# Fitting a minibinder to a Clostridioides helix-turn-helix regulator

The binder covers a patch of helices and loops on a helix-turn-helix transcriptional regulator from Clostridioides. This surface mixes nonpolar valine, isoleucine, leucine and phenylalanine side chains with polar and charged neighbors. Every complex described here is a computed model, and every outcome is a prediction drawn from such models, not a measurement.

Target sequence: MKRGEKMNDIKRHKLYELRHKLGITQKNVAENAKISRSSYSLIESGRRNPSVTVAINISKALNVSLEDAFPDEIFFGKNVAI

Starting binder sequence: SPNLTPEEKAMAKELLRMYLGDDEELIEDFAELVEAKTLAEKRAVAKRILAKHFGMKEGESELVEIIAEQLVGFAENVLARARARLQ

Predicted structure:
Amino acid sequence: MKRGEKMNDIKRHKLYELRHKLGITQKNVAENAKISRSSYSLIESGRRNPSVTVAINISKALNVSLEDAFPDEIFFGKNVAI
Amino acid sequence: SPNLTPEEKAMAKELLRMYLGDDEELIEDFAELVEAKTLAEKRAVAKRILAKHFGMKEGESELVEIIAEQLVGFAENVLARARARLQ
């Protein structure tokens, strides 16, 4: 975990883990996902939800599936009760 | 399995806008994914969306197949939600 960050402060811990596993910065992911670095930071911290478009681009940048990058998002594999 | 009614299609597009933003071409392409009747047709449309809008061409990565399958699930959820809202 990089300087000063607490694991319990990062709502989307999976994105943090995947990014660090690749050894790339938030800026690198944001550039590949075609969003600002600040927007990516808000998404990784759980303070902003991505659009599906942004989510696909983040998954592409991290070279993982949508479900791997966003396991808890309802639009990626959880059925909505009728 | 019935074809979408005009009301279901309109509701599906409203839901898609919430997830996709205001890109009308993308919304229309995802609406085609929602309307596709067979799994094979849905997979083909999903792969076309990934190639056209995200530069993820079939055959370049196993990831394309996996994400296409996830988009099929998303579209099925959109359809179910659209129908539920109209009940």

The binder has 87 residues and four helices. Initially, its Y19, L20 and F74 meet target V52, while its F54, M56 and L71 lie along the target helix carrying T53, I56 and K60. Binder L63, I67 and Q70 cover target N63 through L66.

Each candidate is made from, and compared with, the template: the best design so far.

## 1. What happens with E25S, A51E and M56A?

This candidate comes out far behind in the prediction, and the template stays. Binder M56, in a loop, originally rests against target K60, whereas E25 in helix 2 and A51 in helix 3 have no lasting target contact. The altered binder cannot be placed reliably. Shortening methionine may remove useful packing, but the three changes cannot be judged separately.

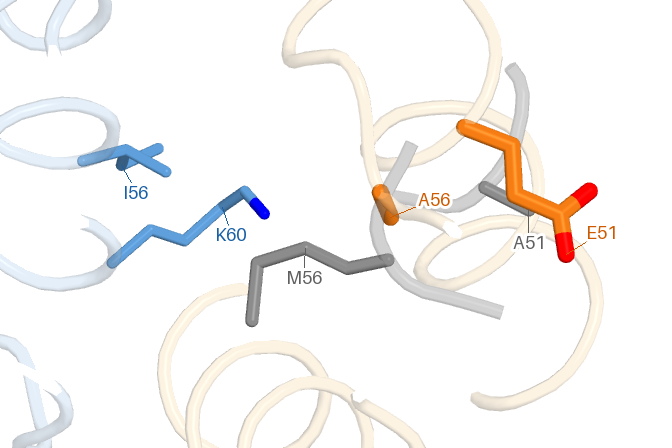
M56A and A51E are shown with target I56 and K60, with old side chains gray, new ones orange and target residues blue. Here and below, any dashes link polar atoms that lie close in one sampled model; the text counts only contacts that most of the models share.

## 2. How do F54M, I67D and Q70E fare together?

They underperform badly in silico and are dropped. In the template, F54 in helix 3 lies against target T53, I56 and N57. On helix 4, I67 and Q70 touch target L66, and Q70 hydrogen-bonds to target S65. No dependable complex emerges afterward. Acidic groups beside a leucine could be costly to bury, and losing the aromatic ring may also matter.

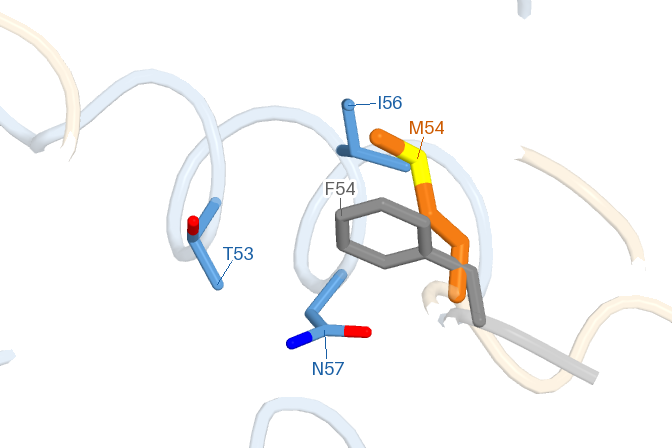
F54M appears with target T53, I56 and N57, with the candidate laid onto the template's pose.

## 3. What does L71F do?

The candidate is expected to be a weaker binder, so leucine stays. L71 in helix 4 contacts target I56; phenylalanine keeps that contact and adds target F76. Elsewhere, binder L20 leaves target V52, F54 leaves target N57, and Q70 loses its hydrogen bond to the target's L66 backbone. The larger ring may gain its contact by displacing its neighbors.

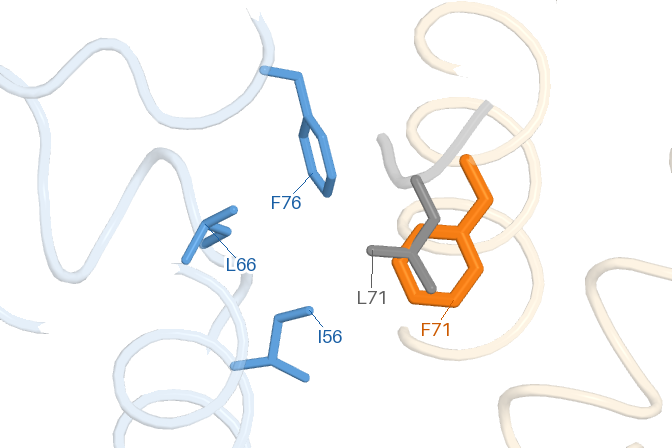
L71F is shown beside target I56, L66 and F76.

## 4. What about F54M alone?

It falls far behind in the prediction and is not kept. Besides covering target T53, I56 and N57, binder F54 makes a backbone hydrogen bond to target K60. With methionine, the binder's placement becomes uncertain. Both side chains are hydrophobic, which suggests that this site needs the broad, rigid shape of the ring.

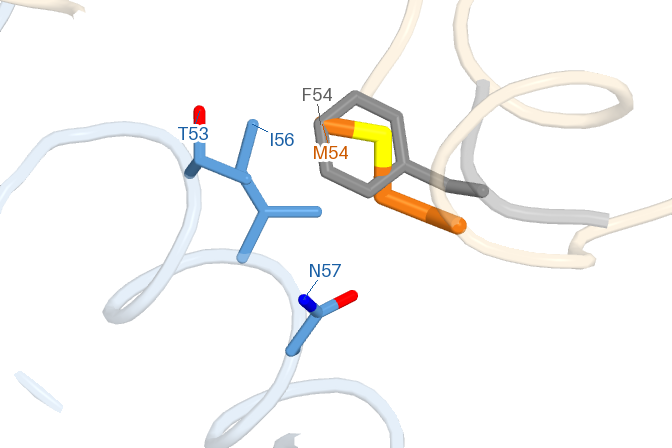
F54M is drawn against target T53, I56 and N57.

## 5. Does I66H make a difference?

The prediction is about level, and the template is unchanged. At this helix 4 position, isoleucine and histidine alike only graze target S65, which may explain the tolerance. Binder R81 loses its contact with target V80 at no evident cost.

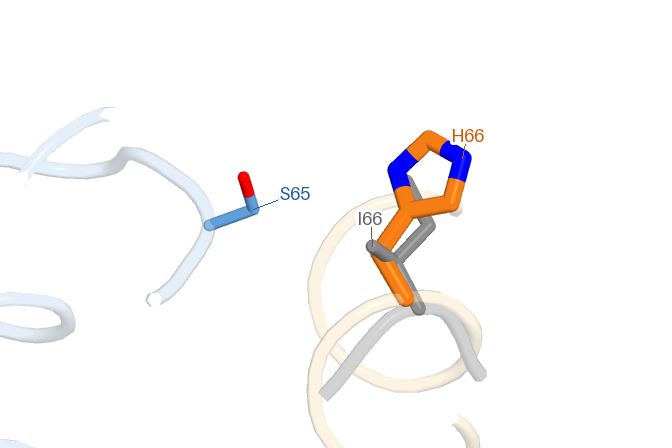
I66H appears next to target S65.

## 6. What follows from L20A, F74W and A80S?

The candidate outperforms the template by a wide margin in silico, and all three changes carry forward. In helix 1, L20 touched target V52, whereas A20 makes a backbone hydrogen bond to target T53. In helix 4, W74 retains phenylalanine's contact with target V52 and also reaches target F75. Binder position 80 has no steady partner before or after, and R81 loses target V80.

Alanine may let the backbone approach while tryptophan covers more nonpolar surface, but neither can be credited alone.

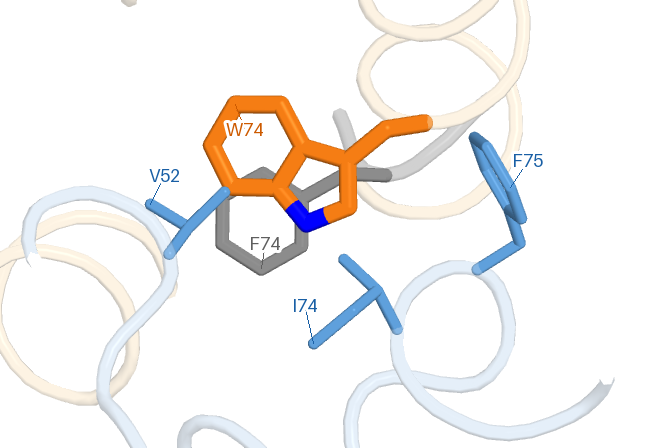
F74W is shown with target V52, I74 and F75.

## 7. Where do Y19S, F30L and L63M lead?

A much weaker binder is expected, so the template stands. Y19 in helix 1 shares a backbone-to-backbone hydrogen bond with target V52, but S19 only brushes the target. In helix 2, F30 touches target V52, while L30 has no steady contact. M63 in helix 4 preserves leucine's contacts with target N63, V64 and S65.

Binder W74 gains target I82, but A20 loses its bond to target T53 and L71 leaves target I56. Removing two aromatic rings may loosen the fit around target V52.

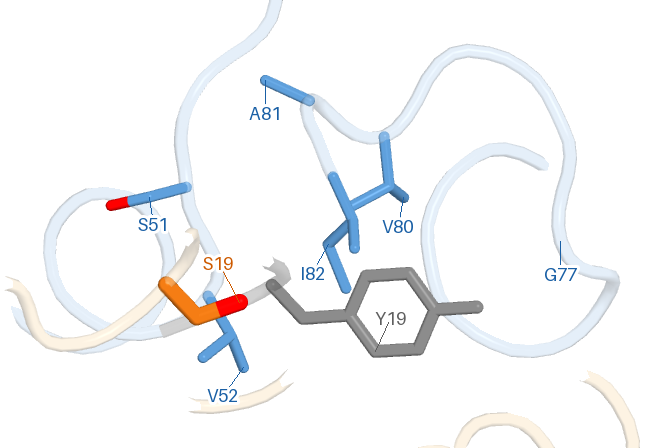
Y19S is drawn with target S51, V52, G77, V80, A81 and I82.

## 8. How does M18I compare?

It performs about the same in silico and is not adopted. M18 in helix 1 only skims target I82, and isoleucine makes no lasting contact. This side chain seems peripheral to the interface.

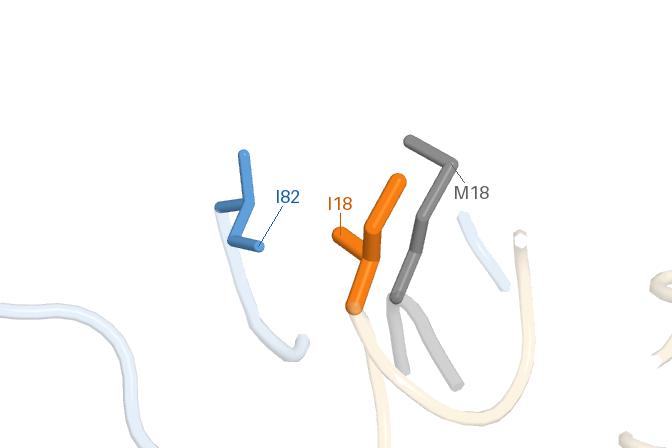
M18I appears with target I82.

## 9. What is the effect of N77R?

This candidate comes out ahead in the prediction and becomes the template. N77 in helix 4 scarcely reaches target F75 and F76. Arginine lies against target I74 and F75 and hydrogen-bonds to the I74 backbone. Its long stem and hydrogen-donating tip plausibly suit a loop offering both nonpolar side chains and backbone carbonyls.

Binder Y19 also gains target F75, L26 gains target T53, and W74 bonds to the target's F75 backbone, although I67 leaves target L66.

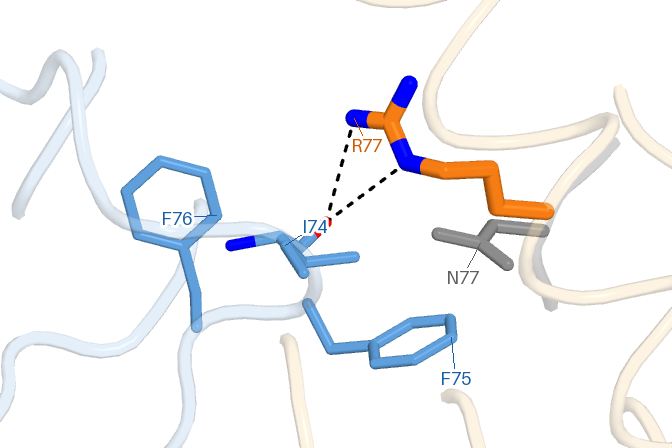
N77R is shown alongside target I74, F75 and F76.

## 10. How does the design respond to L26Y?

It underperforms heavily in silico, and leucine is retained. L26 in helix 2 rests on target T53; with tyrosine, no trustworthy arrangement of the complex is found. The space may be too tight for a larger ring with a polar tip.

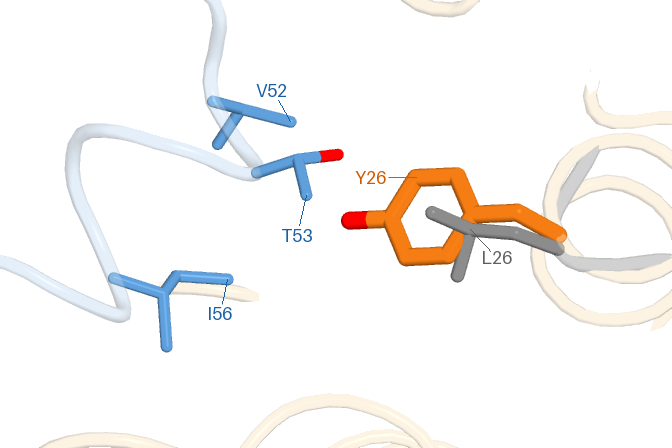
L26Y appears with target V52, T53 and I56, with the candidate overlaid on the template's pose.

## 11. What happens with R77K?

Lysine comes out behind in the prediction, so arginine stays. K77 touches target F76, giving up arginine's packing against target I74 and F75 and its hydrogen bond. Binder Y19, F30 and L50 also lose target F75, V52 and I56, respectively. Positive charge alone appears insufficient; arginine's reach and flat guanidinium group may be what fits.

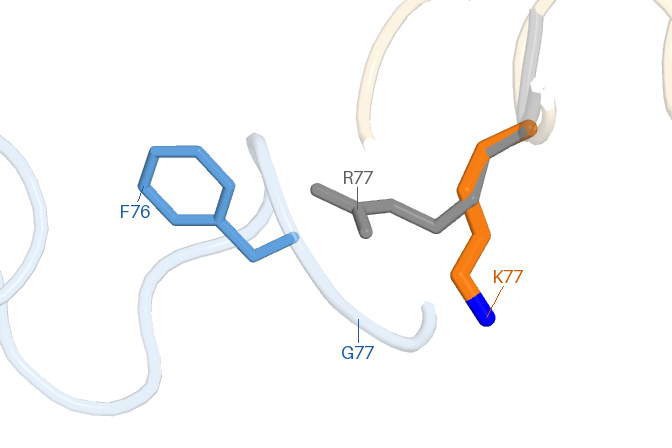
R77K is shown with target F76 and G77, with the old binder laid onto the new pose.

## 12. What if Y19I and L63F accompany R77K?

The result is expected to be a far weaker binder and is set aside. Binder I19 keeps the backbone bond to target V52 and the contact with target F76, but trades packing against F75 for V52. Binder F63 gains target K60 and loses S65. K77 forms a salt bridge with target D72 and touches F76, leaving target I74 and F75.

Binder R81 gains target F76, but L50 leaves target I56, and Q70 loses hydrogen bonds to target S65 and the E67 backbone. The new contacts apparently fail to offset the losses.

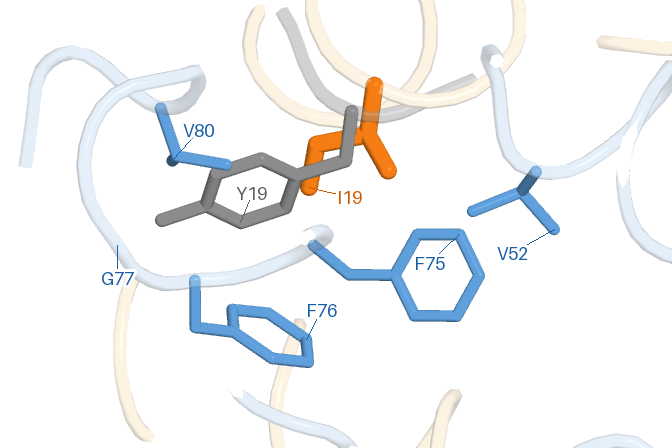
Y19I is drawn with target V52, F75, F76, G77 and V80.

## 13. How do A20E, G21E and F54R fare?

They trail far behind in the prediction and are discarded. In the template, A20 bonds to target T53, loop residue G21 has no steady partner, and F54 covers the helix around target I56. The candidate has no reliable placement. Arginine may be unwelcome near target K60, and the glutamates may disturb the end of binder helix 1, but these effects cannot be separated.

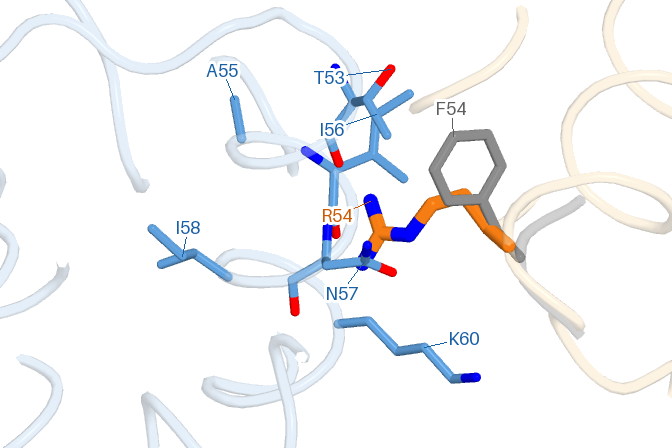
F54R appears with target T53, A55, I56, N57, I58 and K60, with the candidate set onto the template's pose.

## 14. What comes of M56Q, L71F and W74S?

This combination greatly underperforms in silico, leaving the template in place. Binder M56 and L71 previously met target K60 and I56, while W74 spanned target V52, F75 and F76. The new complex is too uncertain to assign contacts. Serine probably leaves a gap where tryptophan sat, and L71F was already unfavorable alone in an earlier template.

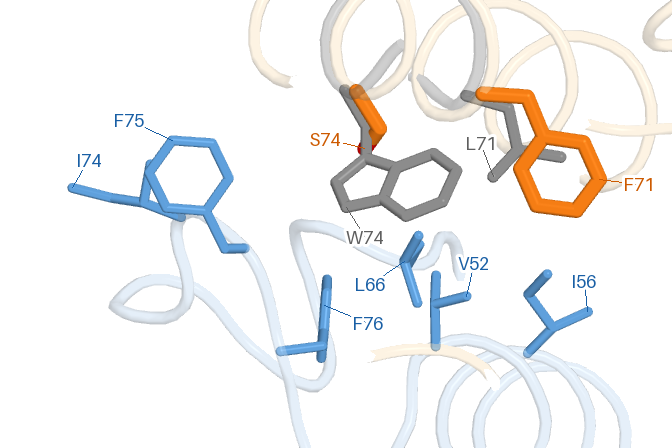
W74S and L71F are shown with target V52, I56, L66, I74, F75 and F76, with the candidate laid onto the template's pose.

## 15. What do A20L, A51D and R77N do together?

A much weaker binder is predicted, and none is kept. Restored L20 touches target V52 in place of alanine's bond to target T53, and restored N77 only grazes target F75 and G77. Binder position 51 still has no steady contact.

Binder Y19 shifts from target F75 to V52 and I67 regains target L66, while L26 and F30 lose target T53 and V52. Reversing earlier changes plausibly explains the decline, though D51 may contribute.

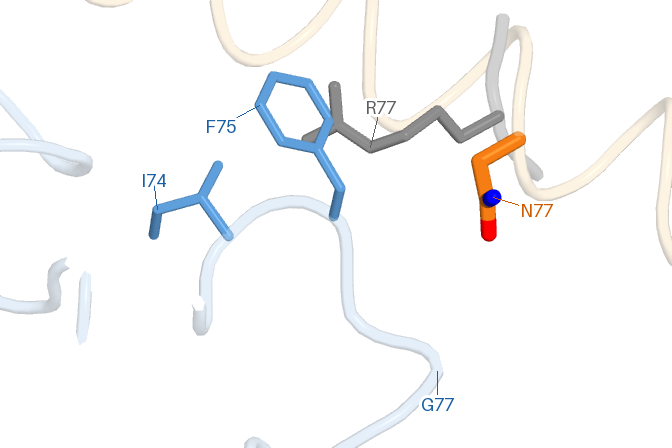
R77N is drawn near target I74, F75 and G77.

## 16. How do Y19W, D22Q and R77M compare?

The candidate comes out behind in the prediction, and the template holds. Binder W19 keeps the backbone bond to target V52 but exchanges target F75 and F76 for I82. Binder loop position 22 has no steady contact either way. M77 touches target I74 but loses F75 and the hydrogen bond.

Binder I67 gains target L66, Q70 shifts its packing from target E67 to F76, and F30 and L50 lose target V52 and I56. Poorer coverage of target F75 is one possible cause.

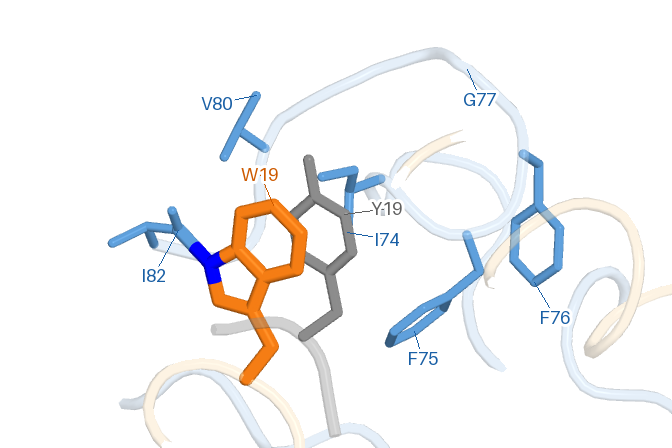
Y19W appears with target I74, F75, F76, G77, V80 and I82.

## The final design and what this target favors

The best design is candidate 9, carrying L20A, F74W, N77R and A80S. It comes out far ahead of the start in the prediction, with a confidently modeled interface.

Final binder sequence: SPNLTPEEKAMAKELLRMYAGDDEELIEDFAELVEAKTLAEKRAVAKRILAKHFGMKEGESELVEIIAEQLVGWAERVLSRARARLQ

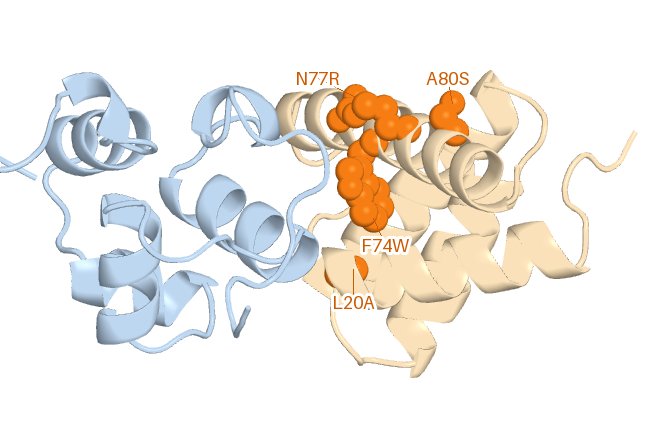
The whole final complex shows the target in pale blue, the binder in pale orange and side chains that differ from the start as orange spheres.

At the target's I74–F76 loop, the predictions favor large binder side chains that combine packing with hydrogen bonds to the backbone. Arginine at 77 outperforms both asparagine and lysine in single changes. Tryptophan at 74 and tyrosine at 19 also cover this loop, though their support comes from combined changes.

Along the target's V52–K60 helix, the predictions favor closely fitted nonpolar residues: phenylalanine at binder position 54 and leucines at 26 and 71. Binder F30, L50 and M56 add packing, and small A20 contributes a backbone hydrogen bond. Across target N63–E67, binder L63 and I67 supply nonpolar contact while neutral, polar Q70 supplies hydrogen bonds.

The predictions argue against replacing the ring at binder position 54, putting aromatic bulk at 26 or 71, or treating lysine as equivalent to arginine at 77. The changes tried at peripheral positions 18 and 66 make little difference. A new contact is best weighed against whatever the rest of the modeled interface gives up.